Fitting a minibinder to the helices and loop of DinB

The site on the damage-inducible protein DinB from Spirosoma poses a problem of mixed chemistry. Aromatic side chains on its helices and an adjoining loop lie among acids, bases and hydroxyl groups, so a binder must cover nonpolar surface without burying polar groups unpaired. All structures and binding effects described here come from prediction rather than experiment.

Target sequence: MKDHLIQLLDYELWANQRIIESLDTLNSPPARAIAVMGHILSAQHVWFGRVMHATTFVTIWEDIPVSWMIETAERQHRQIVSHVHALNDSELFELVEYVNTKDMRYKSSLLDILTHLSHHAAYHRGQVVQLIRPMLNEAPVTDFIVFTRENQRVK

Starting binder, 93 residues: MSEVEELLIHSQLKALGGSLSQEEIDEIVREADELDDDLKGLEKMVEKMIENGKHDPEAKKILEELKEAARRGDKEAFKETLKRFLRKFFGKK

Backbone model:
């Protein structure tokens, strides 16, 4: 279970890098595309903080310049993978308590939180691609199954 | 977004899980001091950080000290408090 969760986190970095690289090729990327990609990264930052029991001080809709996005994605990935790698399998089911921006209290398993982040990012990556695809020679491919094939070619 | 806001947001994004070295912390404090001579931009940013981190009472206490130093224009108190805040919440263990 833990190994698959780490694979999913590796996928998230891989997928985000492809989108950010596409954004970085544009002279004037749409402001909405930048904002949505910033939301992916800042929401990830806030949720990873909750999982790691580290207080965060940014919003989930933080303005993140494109030039920061690769470093941000890579540093967040490094921290969460290190954290998850240190856990045993039973700790993946432990409940994380958190409060949202409306002061509503919730608890969710660590496994559900990280699974949510993958679904959340996939939804928003689709929005970013829709906004920038008309400006690209070729759209980035971010399918999970394509990521898994990079190490699994059949002769 | 002002230059000082960019510095502090970027530093927070880099620091997830307490990953800043002492050298990185000292550089952030030096750059913040250089960018905002009257501390008004820094006070506004500290107010945002208080709201975003309000559920951590230790963070709220240090950030209120930081806000007060900024409000009265005490650059030395601000720098020392900012170092303490960054070390506590973003510094390597």
């Amino acid at each position: 279970m833990k190994d698959h969760l780490i694979q999913l986190l590796d996928y998230e970095l891989w997928a985000n890098q492809r989108i950010i690289e596409s954004l970085d090729t544009l002279n004037s990327p749409p402001a909405r595309a930048i904002a949505v990609m910033g939301h992916i990264l800042s929401a990830q930052h806030v949720w990873f903080g909750r999982v790691m029991h580290a207080t965060t001080f940014v919003t989930i809709w933080e303005d993140i310049p494109v030039s920061w996005m690769i470093e941000t994605a890579e540093r967040q990935h490094r921290q969460i993978v290190s954290h998850v790698h240190a856990l045993n399998d039973s700790e993946l089911f432990e409940l994380v308590e958190y409060v949202n921006t409306k002061d509503m209290r919730y608890k969710s398993s660590l496994l559900d939180i990280l699974t949510h982040l993958s679904h959340h990012a996939a939804y928003h990556r689709g929005q970013v691609v829709q906004l920038i695809r008309p400006m690209l020679n070729e759209a980035p491919v971010t399918d999970f199954i394509v990521f898994t094939r990079e190490n699994q070619r059949v002769k | 977004m002002s230059e000082v806001e960019e510095l502090l947001i970027h530093s927070q994004l880099k620091a997830l899980g307490g990953s800043l070295s002492q050298e990185e912390i000292d550089e952030i404090v030096r750059e913040a001091d250089e960018l905002d001579d009257d501390l008004k931009g820094l006070e506004k940013m500290v107010e945002k950080m208080i709201e975003n981190g309000k559920h951590d009472p230790e963070a709220k206490k240090i950030l209120e000290e930081l806000k007060e130093a900024a409000r009265r224009g005490d650059k030395e108190a601000f720098k020392e408090t900012l170092k303490r805040f960054l070390r506590k919440f973003f510094g390597k263990k």

The binder's first helix lies against target W68, while its third, fourth and fifth helices surround target F57. Every edit is to the binder, and each mutant is compared with the reference, the best design so far.

The first mutant combines L16W, E24N and F89W. Loop residue L16 rests on target H45, F48, M52 and Q76, E24 in helix 2 grazes target R75, and F89 in helix 5 covers target T55 and F57. Binding is predicted to be greatly impaired. W16 reaches target G49 and Q79, but N24 makes no lasting contact and W89 loses T55. The bulky indoles may fit poorly, though no edit is tested alone.

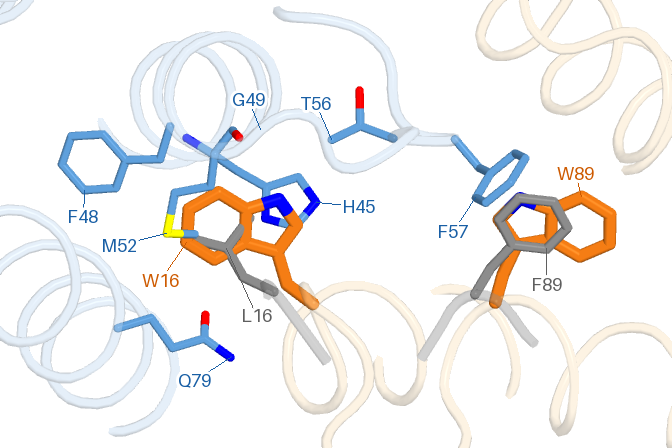
L16W and F89W near target H45, F48, M52 and F57, with old side chains gray, new ones orange and target residues blue. In every panel, a dashed line is a polar contact in that particular model; only those that persist from model to model count as bonds in the text.

Q12A, N52R and H55N come next. Q12 in helix 1 touches target V58, N52 in helix 3 hydrogen-bonds to the backbone of target F57, and loop residue H55 leans on target V99. The mutant underperforms badly in silico and has no reliable pose. Losing the amide that pairs with the target backbone is one possible cause.

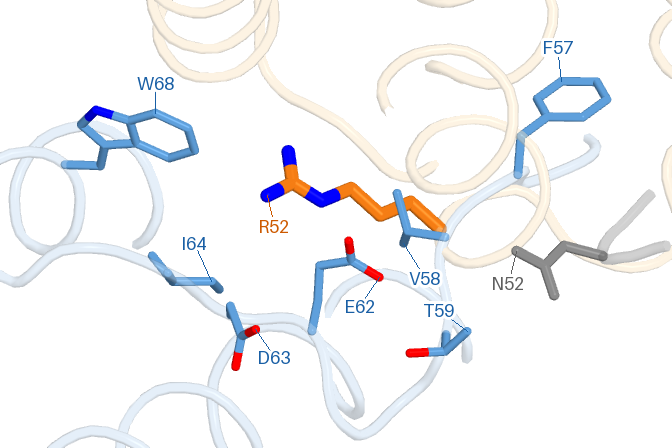
N52R, overlaid on the reference pose, near target F57, V58, T59 and E62.

H55I and F85V replace the histidine on target V99 and a helix 5 ring on target F57. Together they are expected to reduce affinity sharply. The binding geometry becomes uncertain, perhaps because neither branched side chain can stand in for a flat ring.

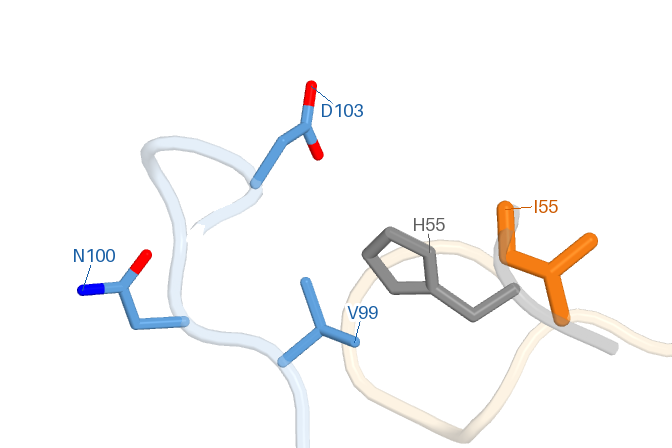
H55I, overlaid on the reference pose, near target V99, N100 and D103.

D56E lengthens a loop residue that hydrogen-bonds to target T55. This edit alone is predicted to impair binding severely, leaving no dependable pose. Since the charge is unchanged, the extra methylene probably misplaces the carboxylate or disturbs the loop.

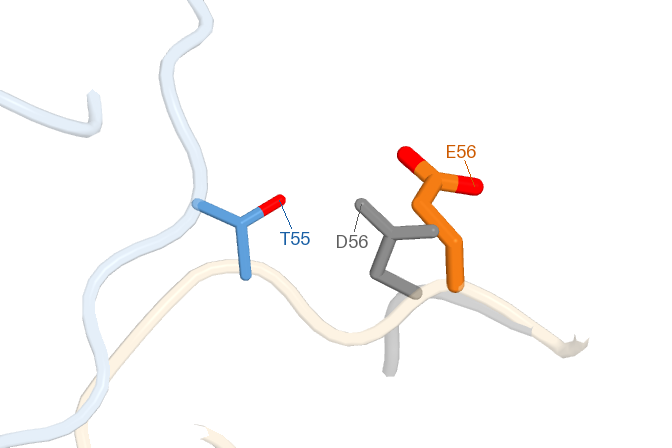
D56E, overlaid on the reference pose, beside target T55.

G53H adds a ring in helix 3, where glycine only brushes target T55, T56 and F57. A large loss of affinity is expected. No convincing complex emerges, suggesting too little room for an imidazole.

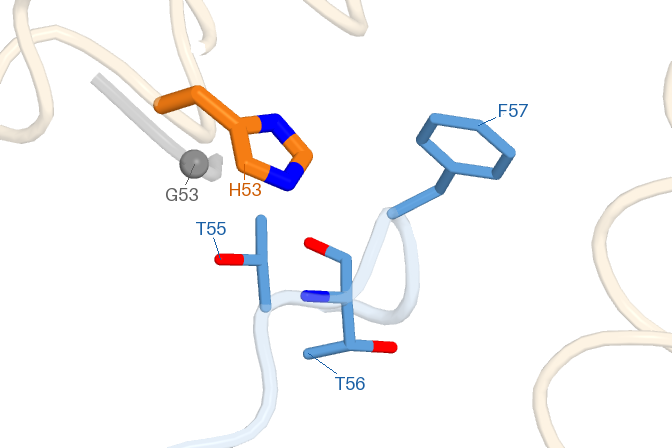
G53H beside target T55, T56 and F57.

H55K changes only the residue resting on target V99. In silico it underperforms by a wide margin, with no settled pose. Although lysine might seem suited to nearby target D103, the shape or hydrogen bonding of histidine appears to matter more than charge.

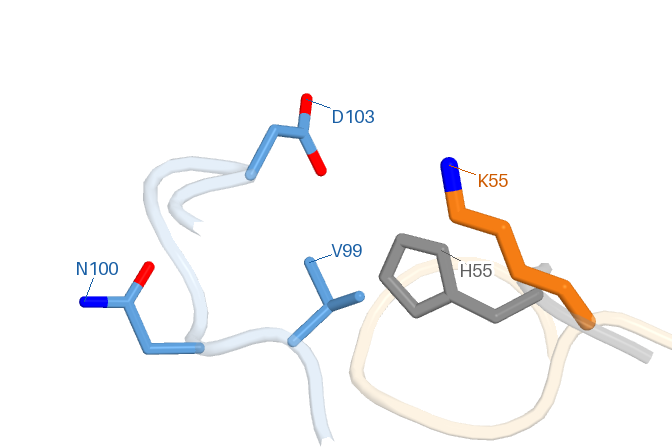
H55K, overlaid on the reference pose, near target V99, N100 and D103.

E6L and G53K alter a helix 1 glutamate lying on target W68 and the glycine near target F57. The pair is predicted to impair binding heavily, and the binder cannot be placed with confidence. Crowding at position 53 would fit the histidine result, but E6L may contribute.

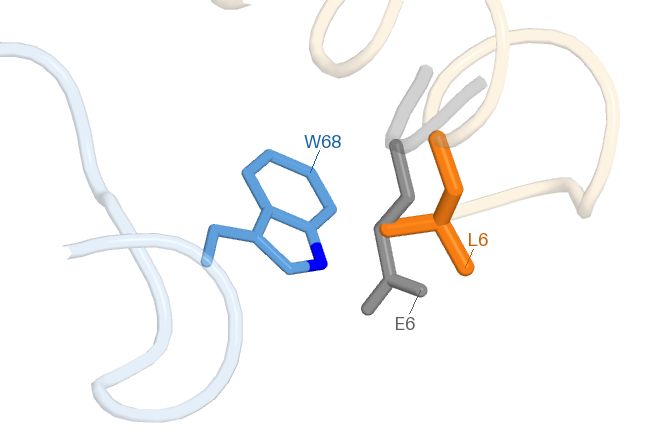
E6L, overlaid on the reference pose, beside target W68.

Q12N shortens the amide touching target V58, while K48R changes a helix 3 lysine with no stable target contact. The mutant is expected to enhance affinity and becomes the reference. N12 makes a hydrogen bond involving backbone with target H45, and binder L16 gains target Q79, while R48 finds no partner. Helix 1 may sit better, though the two edits cannot be separated.

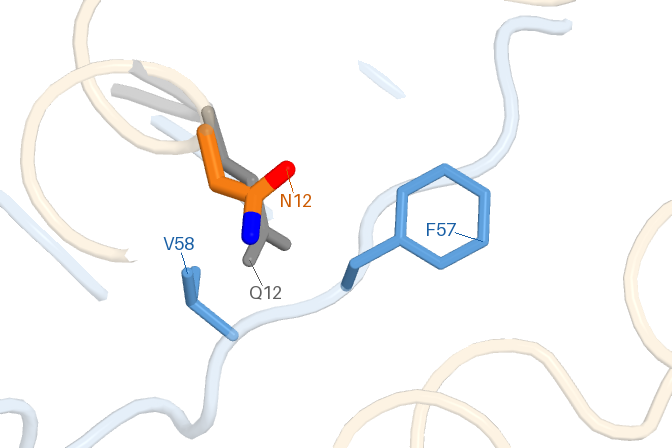
Q12N beside target F57 and V58.

K54R and F89G replace a loop lysine salt-bridged to target D103 and a ring on target F57. Predicted binding is essentially unchanged, so the reference stays. R54 hydrogen-bonds instead to target H53 and, backbone to backbone, to T56. G89 makes no steady contact, and binder K14 loses target E71. Gains and losses may cancel.

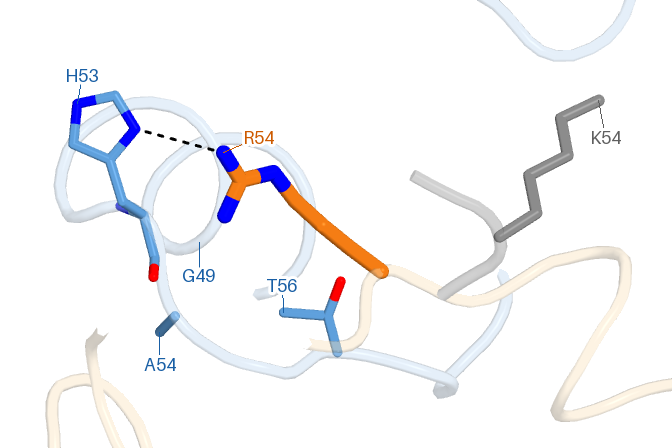
K54R, with the earlier binder overlaid on the new pose, near target H53, A54 and T56.

G91A adds a methyl group to a loop position with no persistent target contact. It underperforms in silico. A91 stays out of contact too, and binder L13 even gains packing on target H45, so the contacts do not explain the loss.

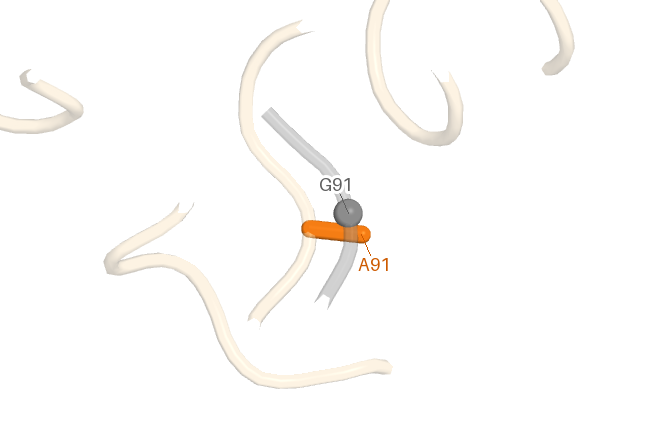
G91A, with no target residue close enough to be drawn.

K14L, L42A and G53A are introduced together. K14 in helix 1 lies on target E71 and R75, forming a salt bridge with E71. In helix 3, L42 has no steady target contact and G53 skims the target loop. The combination is predicted to improve binding and is carried forward. L14 keeps the packing and adds a backbone hydrogen bond with target R75, A53 touches target F57, and A42 remains off the interface. Binder R48 now pairs with target E62. A methyl group plausibly fills a small gap at position 53, but the credit cannot be divided.

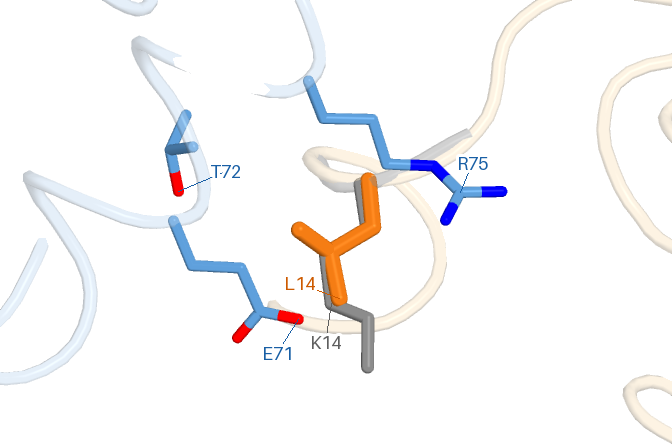
K14L beside target E71, T72 and R75.

I9L moves a side-chain branch in helix 1, where isoleucine contacts target E62 and W68. This mutant outperforms the reference in silico and replaces it. L9 keeps the same partners, while binder L16 trades target Q79 for A54 and binder F89 regains target T55. Leucine's shape and greater helix propensity may improve the fit.

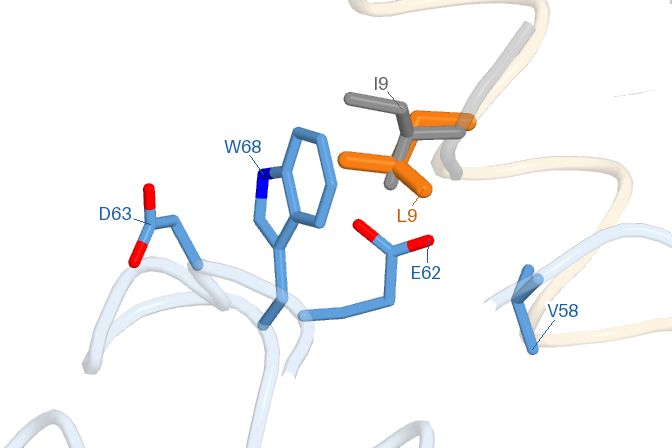
I9L near target V58, E62, D63 and W68.

M49F and F85M swap side chains between helices 3 and 5, both of which press on target F57. Affinity is expected to fall steeply. F49 still meets F57, but M85 does not, and binder L14 and L16 lose contacts. The pocket seems to depend on where its ring sits, not just on its composition.

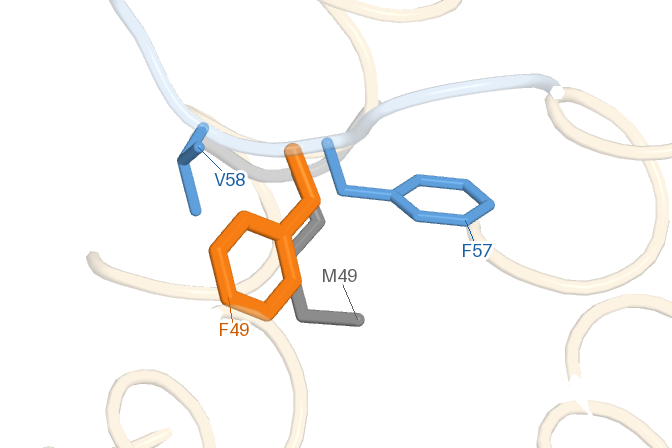
M49F beside target F57 and V58.

E6D and F85V shorten residues lying on target W68 and F57, respectively. The prediction is for strongly impaired binding. D6 still touches W68, whereas V85 falls out of contact and binder L14 loses its backbone hydrogen bond with target Q79. An underfilled pocket is the likely cause, although F85 is never edited alone.

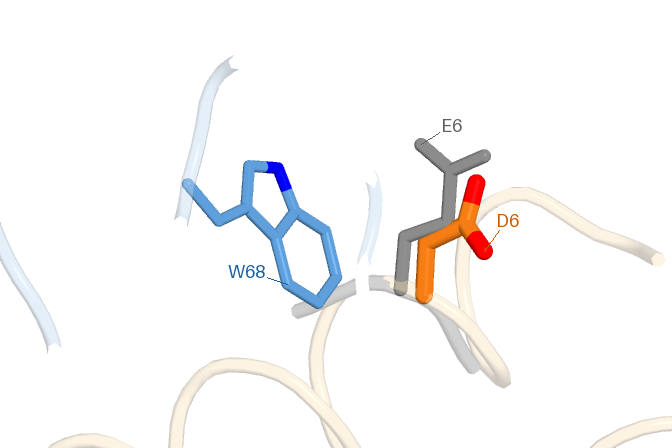
E6D beside target W68.

A53M enlarges the alanine that touches target F57. The mutant underperforms greatly in silico. M53 lies on target T55 instead, and binder N12 and L14 lose hydrogen bonds with target H45 and Q79. The longer side chain apparently shifts the binder, consistent with the histidine and lysine mutants.

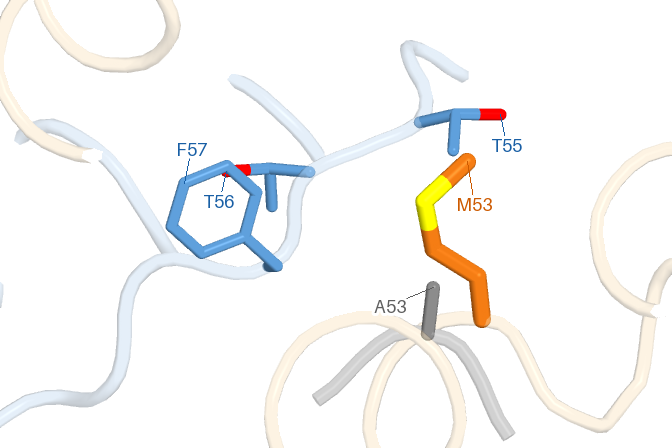
A53M beside target T55, T56 and F57.

L16P and F90L replace the leucine spanning target H45, F48, G49, M52 and A54 and a helix 5 ring on target F57. They are expected to enhance affinity, and both are kept. P16 lies against target R75, Q76 and Q79, while L90 retains F57. Proline may stiffen the loop usefully, but several contacts disappear, including the N12 bond to target H45, and the gain is not clearly explained.

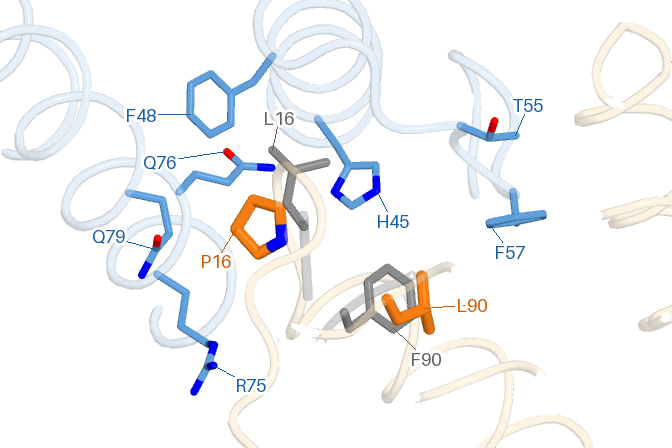
L16P and F90L near target H45, F48, F57, R75, Q76 and Q79.

This mutant is the best design overall, carrying I9L, Q12N, K14L, L16P, L42A, K48R, G53A and F90L. It far outperforms the starting binder in silico, with a confidently predicted interface.

Final binder: MSEVEELLLHSNLLAPGGSLSQEEIDEIVREADELDDDLKGAEKMVERMIENAKHDPEAKKILEELKEAARRGDKEAFKETLKRFLRKFLGKK

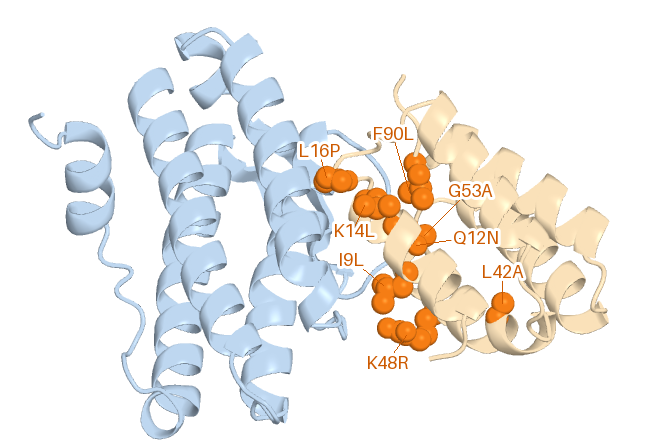
The final complex, with the target pale blue, the binder pale orange and side chains that differ from the start as orange spheres.

The predictions favor a close-fitting nonpolar pocket for target F57, formed by binder M49, A53, A59, L63, F85, F89 and L90. Position 53 should stay small and position 85 probably aromatic, while 89 and 90 appear more forgiving. Around the rim, they favor histidine at 55 against target V99 and D103, aspartate at 56 for target T55, and, less certainly, asparagine at 52 for the F57 backbone.

Along helix 1, the favored arrangement puts E6, L9, H10 and L13 on target W68, N12 on target V58 and L14 on target E71 and R75, with P16 following in the loop. Binder E24, R48 and K54 form salt bridges with target R75, E62 and D103. The edits to avoid are bulk at 53, replacement of H55, lengthening of D56 and, probably, removal of the ring at 85.